One phenylalanine, set in a helix near an isoleucine and a pair of loops, is the most distinctive feature of the site we are looking at. It belongs to an HMA domain-containing protein from a Dehalococcoidia bacterium, and our binder is a nanobody.

The target sequence: MTMQLVERADTVRVTAGPFRTFSQIAEFQTTVARLQGVSSARIQSAQRGVLVLDVDYDGLVPLHVRLRELRDARWTQVQAAEDAVEIAVA

The starting nanobody: QVQLVESGGGPVEAGGSLRLSCAASGRISSNYGLAWFRQAPGKEREFLSVLDLGSGTTSIADSVKGRFTMSRDPAKITVYLQMNGLKPEDTAVYYCAAVRVYYGPDGSFEGFTIDWGQGTQVTVSS

Co-folded model of the target and the binder:
């Protein structure tokens, strides 16, 4: 049934922190926004250094796998599911 | 109220250079940063660089390191984006932004607000 193939996680919530500067947040958001399969990465909040992004994603591989493939030492996945990722920032 | 006036955009051939300017005025203080963003058609605004007015420290996005540099006029609140080695994918509207940063009592980062300039078009032809 093709209608049951309605996109897996259309919006993935990415929670990341603690960030210490605006430039760290901006670089993280831009990095996510440039990933293959991401059409939008919207900042929902940035309170107390904790960034919440809503990421529109239509890739075949879960977004948390794409993020892990970056192998960026600044960012460690603490929790990952198809529709939500939590990242600790070094 | 912060006023931002961008200039320096225009057409340029691939491999060329441009220098964008942003003059800031109004109620701006050391808890602001002046930043450059760009927005290509159909894409979200992309962070490029920021200068912290309090510390003078600059940051530049990894995607443009080595090609773009940010600087400040020491006599006034004017920042520049020097863009070298331009490519067609650099075609975008370039925005200056005034970023007001909020800190808690312990000095921890709490958030920010952004005031946008009107933007200046950069078009890189092949």
């Amino acid at each position: 049934m093709t209608m049951q193939l309605v996109e897996r996680a259309d919006t993935v919530r990415v929670t990341a922190g603690p960030f210490r500067t605006f430039s760290q947040i901006a670089e993280f958001q831009t990095t996510v926004a440039r990933l293959q399969g991401v059409s939008s990465a919207r900042i929902q909040s940035a309170q107390r250094g904790v960034l919440v992004l809503d990421v529109d994603y239509d890739g075949l591989v879960p977004l948390h796998v794409r993020l892990r493939e970056l192998r960026d030492a600044r960012w460690t996945q603490v929790q990952a599911a198809e529709d939500a990722v939590e990242i600790a920032v070094a | 109220q912060v006023q931002l006036v961008e200039s320096g955009g225009g057409p340029v051939e691939a491999g060329g250079s441009l220098r964008l300017s942003c003059a800031a005025s109004g109620r701006i203080s050391s808890n602001y940063g002046l930043a450059w963003f760009r927005q290509a058609p159909g894409k979200e605004r992309e962070f490029l660089s920021v200068l912290d007015l309090g510390s003078g420290t600059t940051s530049i996005a990894d995607s443009v390191k080595g090609r773009f540099t940010m600087s400040r006029d020491p006599a006034k609140i004017t920042v520049y984006l020097q863009m070298n080695g331009l490519k067609p994918e650099d075609t975008a509207v370039y925005y200056c932004a005034a970023v007001r940063v909020y800190y808690g009592p312990d000095g921890s980062f709490e958030g920010f607000t952004i005031d946008w300039g009107q933007g200046t078009q950069v078009t890189v032809s092949s």

Numbering runs sequentially along each chain, with no antibody scheme. Nothing here is measured in a lab: the structures are predicted, and every outcome is a computed judgement of the interface.

That phenylalanine is the target's F22. At the start, the binder surrounds it with F37 and F47 from the framework, V50 from CDR2, and V99, F109, F112 and I114 from CDR3. Farther along, the binder's E46 forms a salt bridge with the target's R34. Every change is to the binder, and each candidate is built on and compared with the best design so far, the incumbent.

## Candidate 1: S59D and F109D

We begin with S59D in CDR2 and F109D in CDR3, and the modelled interface deteriorates sharply. In the incumbent, S59 hydrogen-bonds to the target's S23. F109 lies against the target's R20, T21, F22, I25 and G49, with a backbone hydrogen bond to G49. The candidate has no reliable placement, so we have no new contacts to read and cannot yet divide the blame.

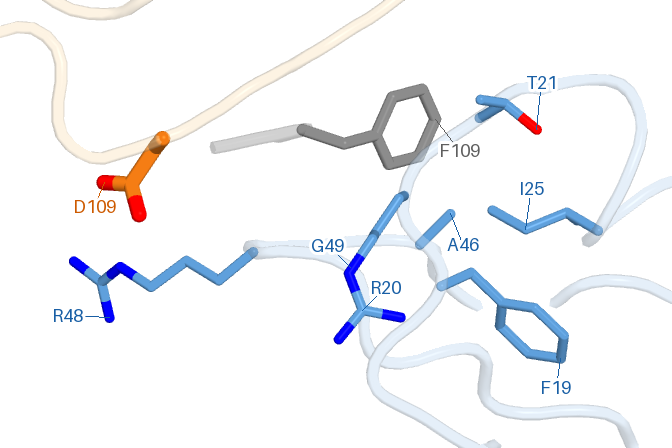
F109D overlaid on the incumbent's pose near R20, T21, I25 and G49, with the old side chain gray, the new one orange and target residues blue. Each close-up shows one of several predicted models, with close polar atoms joined by dashes; the text counts only contacts that most of the models share.

## Candidate 2: F109D

With F109D alone, the modelled interface again deteriorates severely, and the binder cannot be placed with confidence. So this change is damaging enough by itself. Aspartate is short and charged, and it probably can neither cover the surface the ring covered nor comfortably shed its water beside the target's F22 and I25.

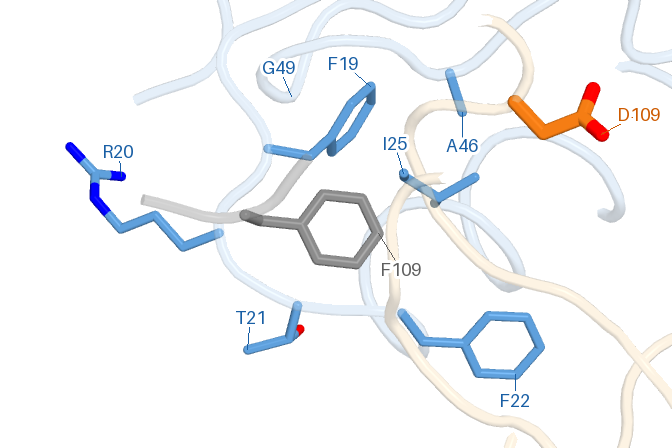
F109D overlaid on the incumbent's pose, with the target's R20, T21, F22, I25 and G49.

## Candidate 3: S59R and F112L

Pairing S59R with F112L brings a steep deterioration in the modelled interface. No dependable pose emerges. Arginine is far longer than the serine that bonded to the target's S23, and leucine lacks the flat ring that F112 sets against the target's F22 and I25. Either could be responsible.

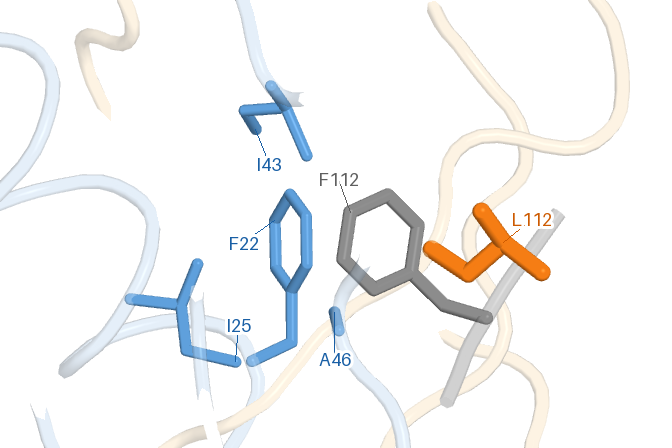
F112L overlaid on the incumbent's pose beside the target's F22, I25, I43 and A46.

## Candidate 4: G33Q

Now G33Q, in CDR1, and the modelled interface improves. The glycine has no steady contact with the target, and the glutamine only grazes F22. Elsewhere, the binder's E44 gives up hydrogen bonds to the target's Q29 and the A41 backbone, and F47 comes off F22. These contacts do not explain the gain, though replacing a flexible glycine may steady the binder. G33Q is carried forward in the new incumbent.

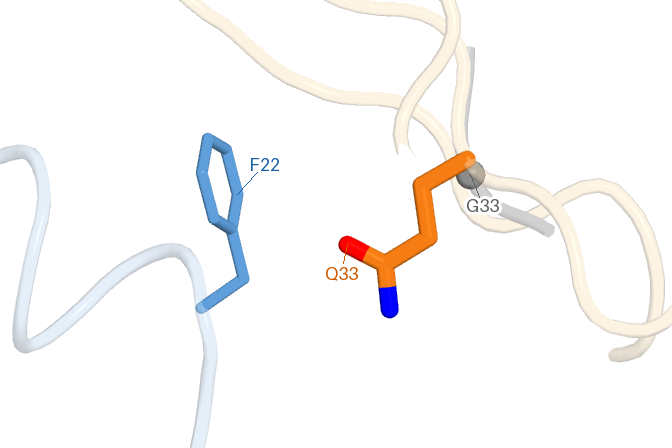
G33Q beside the target's F22.

## Candidate 5: V99I and F112W

When we combine V99I and F112W in CDR3, the modelled interface deteriorates. Isoleucine touches the target's F22 just as valine did. Tryptophan keeps the contacts F112 now makes, with F22, I25 and A46, and reaches I43 too. Around them things shift: the binder's F47 returns to F22 and E44 and S59 gain hydrogen bonds, but V50 leaves F22, F47 leaves E27 and F109 leaves G49. Perhaps the added bulk of one or both changes pushes neighbours aside.

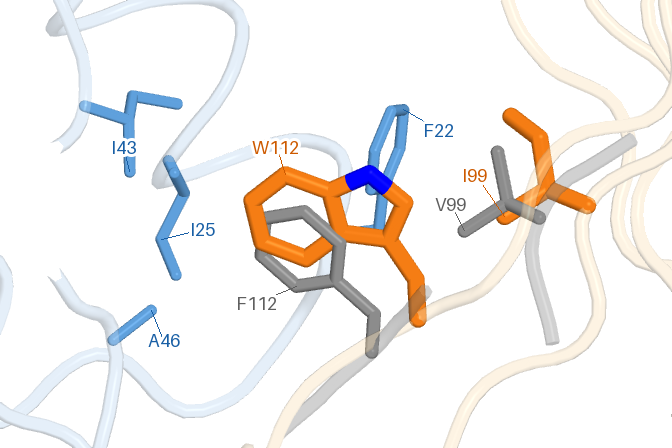
F112W and V99I with the target's F22, I25, I43 and A46.

## Candidate 6: F112I

F112I on its own makes the modelled interface deteriorate greatly. Isoleucine still meets the target's F22 but no longer reaches I25 or A46. The binder's F109 also loses its packing on R20, T21 and F22, although it regains the backbone bond to G49 and F47 returns to F22. I infer that being hydrophobic is not enough at 112: the ring seems both to span the patch and to support F109.

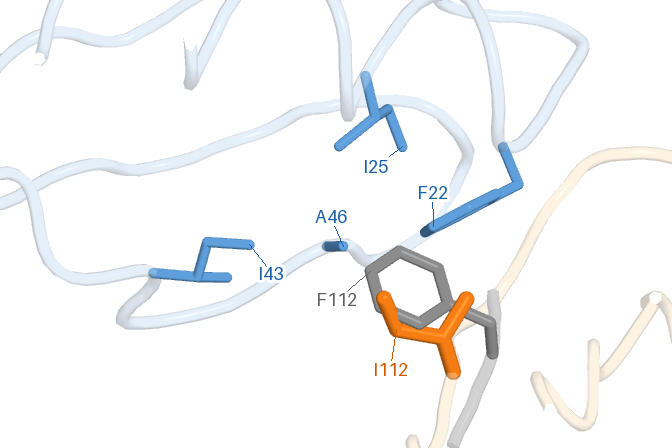
F112I among the target's F22, I25, I43 and A46.

## Candidate 7: F109W and F112T

Next come F109W and F112T, under which the modelled interface deteriorates drastically. Both phenylalanines lay against the target's F22 and I25; now there is no trustworthy pose. A small, polar threonine plausibly leaves a gap at 112, so we cannot judge tryptophan at 109 separately.

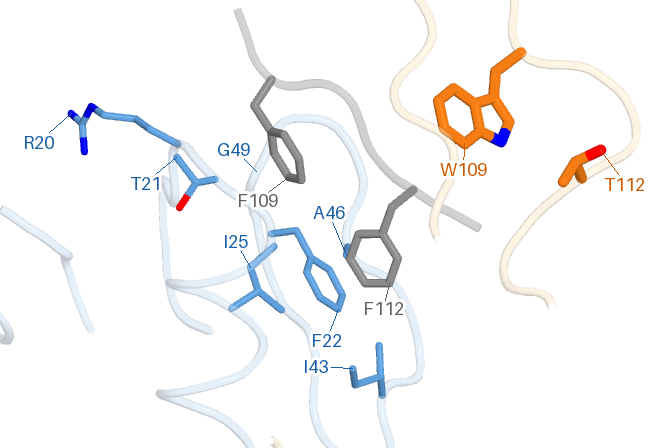
F109W and F112T overlaid on the incumbent's pose, near the target's R20, F22, I25 and A46.

## Candidate 8: R100K and F109Y

Take R100K together with F109Y: the modelled interface deteriorates. Neither arginine nor lysine at 100 holds a steady contact with the target. Tyrosine at 109 keeps the target's R20, T21, I25 and G49 but loses F22. That makes the tyrosine the likelier suspect, though the pair cannot prove it.

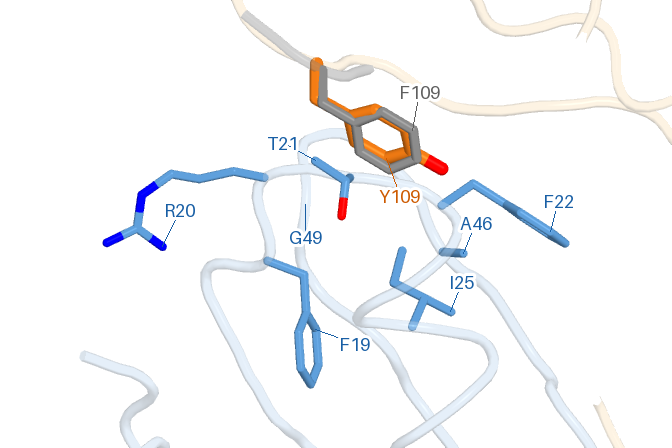
F109Y with the target's R20, T21, F22, I25 and G49.

## Candidate 9: A35G

A35G, in CDR1, leaves the modelled interface essentially unchanged. The alanine only brushes the target's F22, and glycine loses that touch. Meanwhile the binder's E44 gains a hydrogen bond to the A41 backbone, and S59 one to S23. The methyl group appears dispensable, but with no clear gain the incumbent stays.

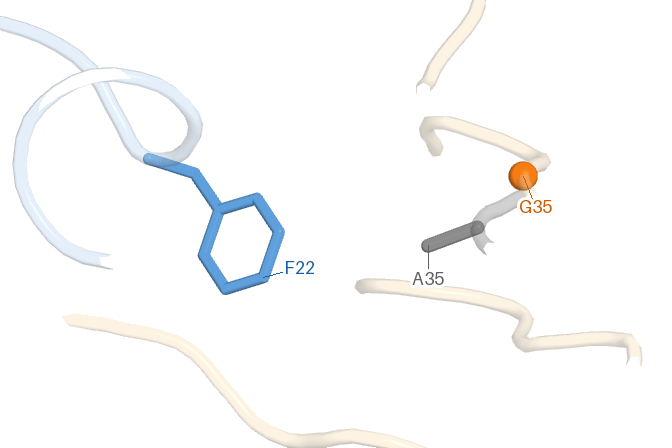
A35G near the target's F22.

## Candidate 10: F109Y and E110F

With F109Y and E110F, the deterioration of the modelled interface is large. Tyrosine loses the target's T21 and F22, while making a backbone bond to G49. Phenylalanine at 110 keeps the glutamate's backbone bond to the target's R48 and adds packing there. Farther off, the binder's D62 loses its backbone bond to E27, and E44 gains a bond to A41. Removing a negative charge near R48 may add to the cost.

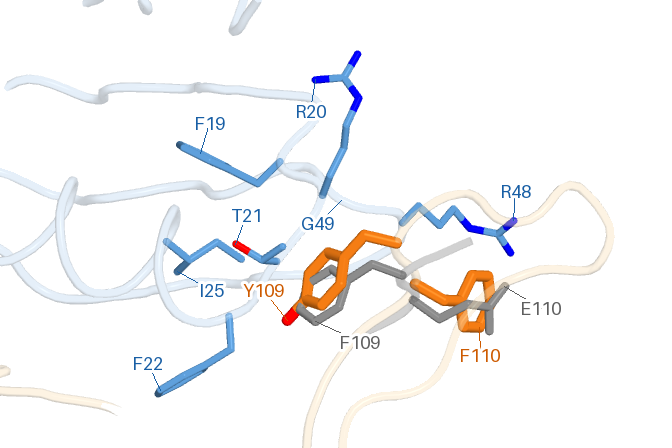
F109Y and E110F with the target's T21, F22, I25, R48 and G49.

## Candidate 11: F109P and F112V

Here we have F109P and F112V, and the modelled interface deteriorates heavily. The prediction settles on no convincing arrangement. Both rings that covered the target's F22 and I25 give way to small side chains, and proline also restricts the loop's backbone. Any of this could undo the fit.

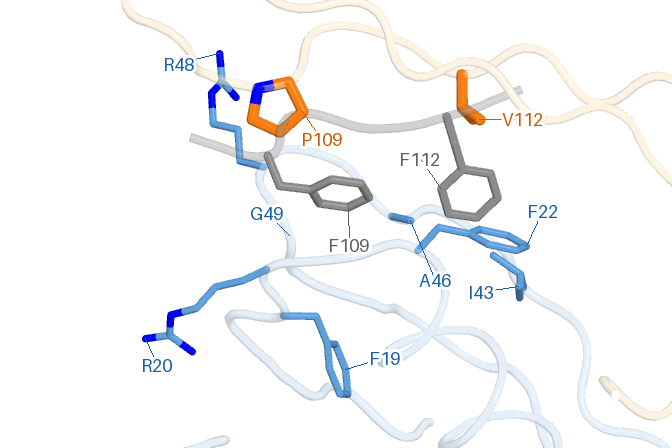
F109P and F112V overlaid on the incumbent's pose, near the target's R20, F22, A46 and G49.

## Candidate 12: F109Y

F109Y is now the only change, and the modelled interface deteriorates. As in candidate 8, the ring keeps the target's R20, T21, I25 and G49 and loses F22, so R100K is not needed to explain that result. Tyrosine adds just a hydroxyl, which probably shifts the ring in a snug, largely nonpolar spot.

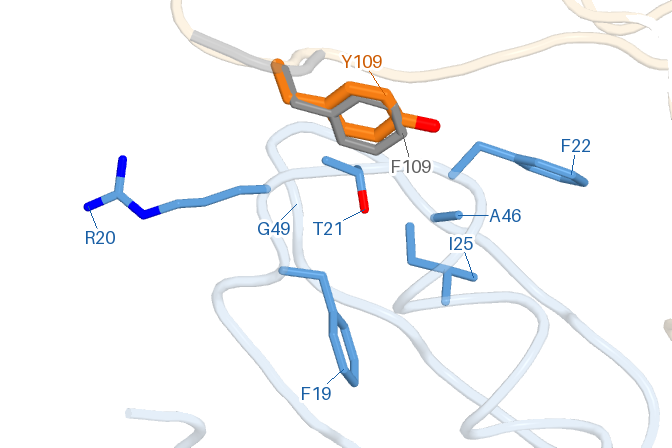
F109Y against the target's R20, T21, F22, I25 and G49.

## Candidate 13: S59D and G111D

Two aspartates go in, S59D and G111D, and the modelled interface improves. The incumbent's S59 only skims the target's S23, whereas D59 packs against it and forms a hydrogen bond. A carboxylate is a good partner for a serine hydroxyl. At 111, a faint touch on the target's A46 extends to Q47. The binder's E44 regains its bond to the A41 backbone, and V50 eases off F22.

Neither change is tested alone, so they share the credit, and both join G33Q in the incumbent. In hindsight, the failure of candidate 1 most likely comes from F109D.

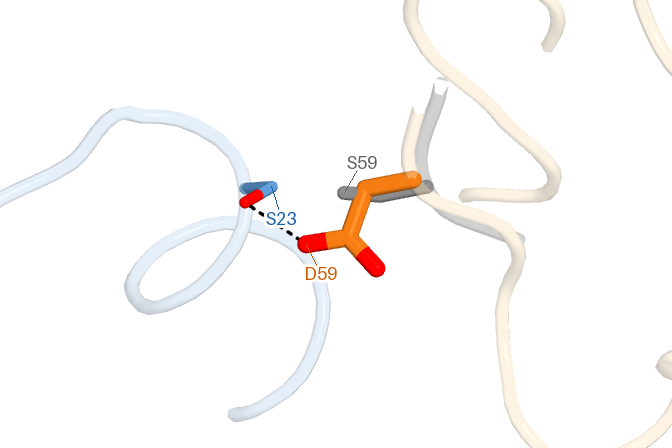
S59D beside the target's S23.

## Candidate 14: V50I and I114A

On this new incumbent, V50I with I114A makes the modelled interface deteriorate badly. Isoleucine at 50 turns a light touch on the target's F22 into real packing. But alanine at 114 loses F22, and the binder's F112 slips off I25. A cavity at 114, crowding at 50, or both could be the cause.

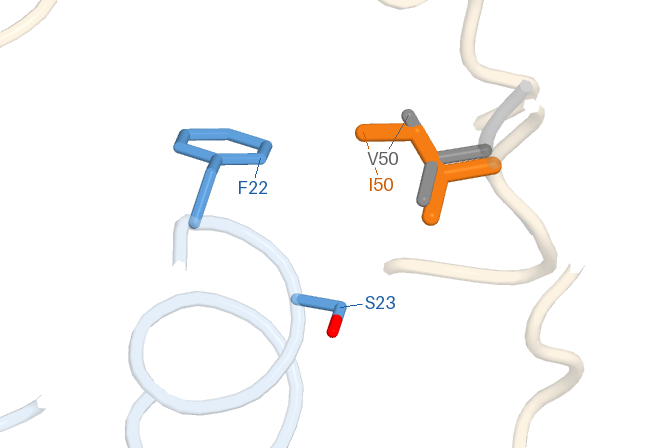
V50I next to the target's F22 and S23.

## Candidate 15: A35T

Under A35T, the modelled interface deteriorates. Threonine makes only glancing contact with the target's F22, like alanine, and the binder's E110 even gains a salt bridge with R48. The contacts offer no explanation. Since glycine was tolerated here, the position may have little room for a branched, polar side chain.

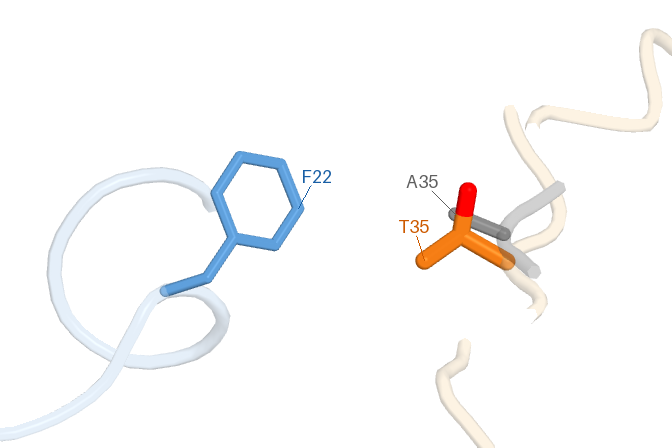
A35T near the target's F22.

## Candidate 16: V50Y

The single change V50Y causes a major deterioration of the modelled interface. Valine sits lightly against the target's F22 and S23. Tyrosine presses on S23, and the binder's D59 loses both its hydrogen bond and its packing there, while E44 loses its bond to A41. The large ring appears to displace a better partner for that serine.

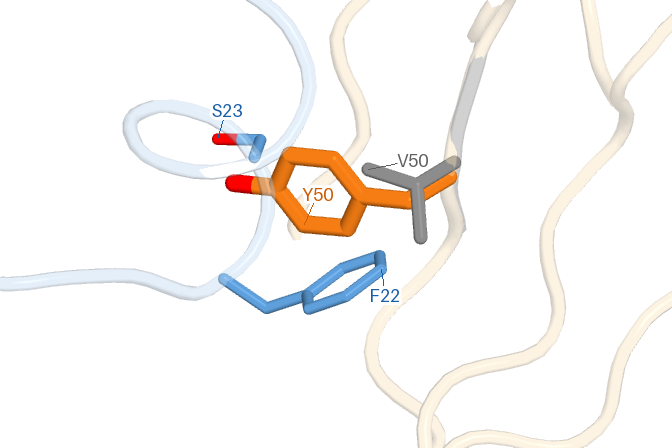
V50Y with the target's F22 and S23.

## Candidate 17: E110N and D111E

For E110N with D111E, the modelled interface deteriorates. Asparagine keeps the backbone bond to the target's R48 and adds hydrogen bonds to the backbones of R48 and G49. Glutamate at 111 turns a faint touch into a hydrogen bond with Q47, and the binder's E46 gains packing on R34. These gains do not account for the outcome. The lost charge near R48 is one possibility, but neither change is isolated.

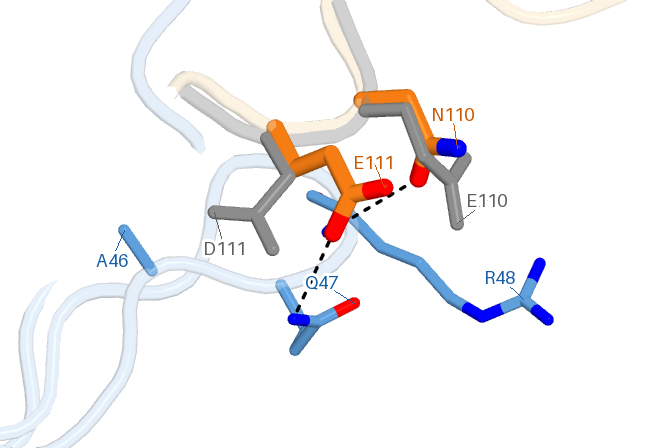
E110N and D111E with the target's A46, Q47 and R48.

## What the target asks for

The best design overall is candidate 13, carrying G33Q, S59D and G111D. Its modelled interface is confidently predicted and greatly improved over the start.

Its sequence: QVQLVESGGGPVEAGGSLRLSCAASGRISSNYQLAWFRQAPGKEREFLSVLDLGSGTTDIADSVKGRFTMSRDPAKITVYLQMNGLKPEDTAVYYCAAVRVYYGPDGSFEDFTIDWGQGTQVTVSS

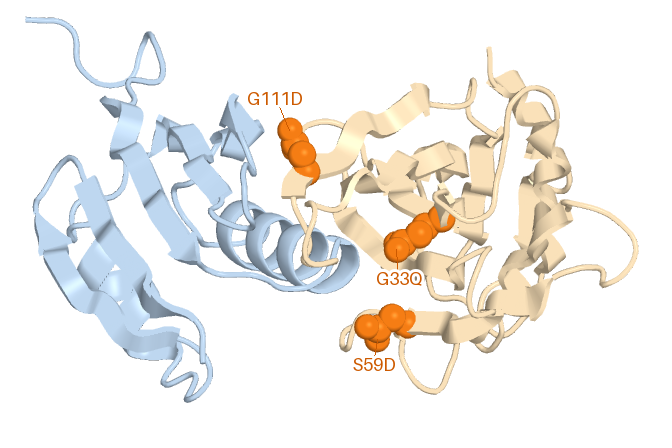
The whole final complex, with the target pale blue, the binder pale orange and the side chains that differ from the start as orange spheres.

The predictions favor a closely fitted hydrophobic shell around the target's F22 and I25. Keep phenylalanine at the binder's 109 and 112: even tyrosine at 109 is costly, and isoleucine at 112 much more so. The binder's F37, V99 and I114 complete the shell, though none is changed alone. Nearby, the predictions favor glutamine at 33 and small side chains at 35 and 50, where threonine and tyrosine respectively do harm.

Around that core, they favor aspartate at 59, facing the target's S23, together with aspartate at 111. The best design also keeps the backbone bond from E110 to the target's R48, and both candidates that replace this glutamate do worse, though each carries another change. The framework's E44, E46 and F47 hold the target's A41, R34 and helix face respectively, but are never varied.

Avoid shrinking the core rings, putting charge among them or crowding the target's S23. And be wary of extra contacts for their own sake: several candidates gain a hydrogen bond or a salt bridge while the modelled interface deteriorates.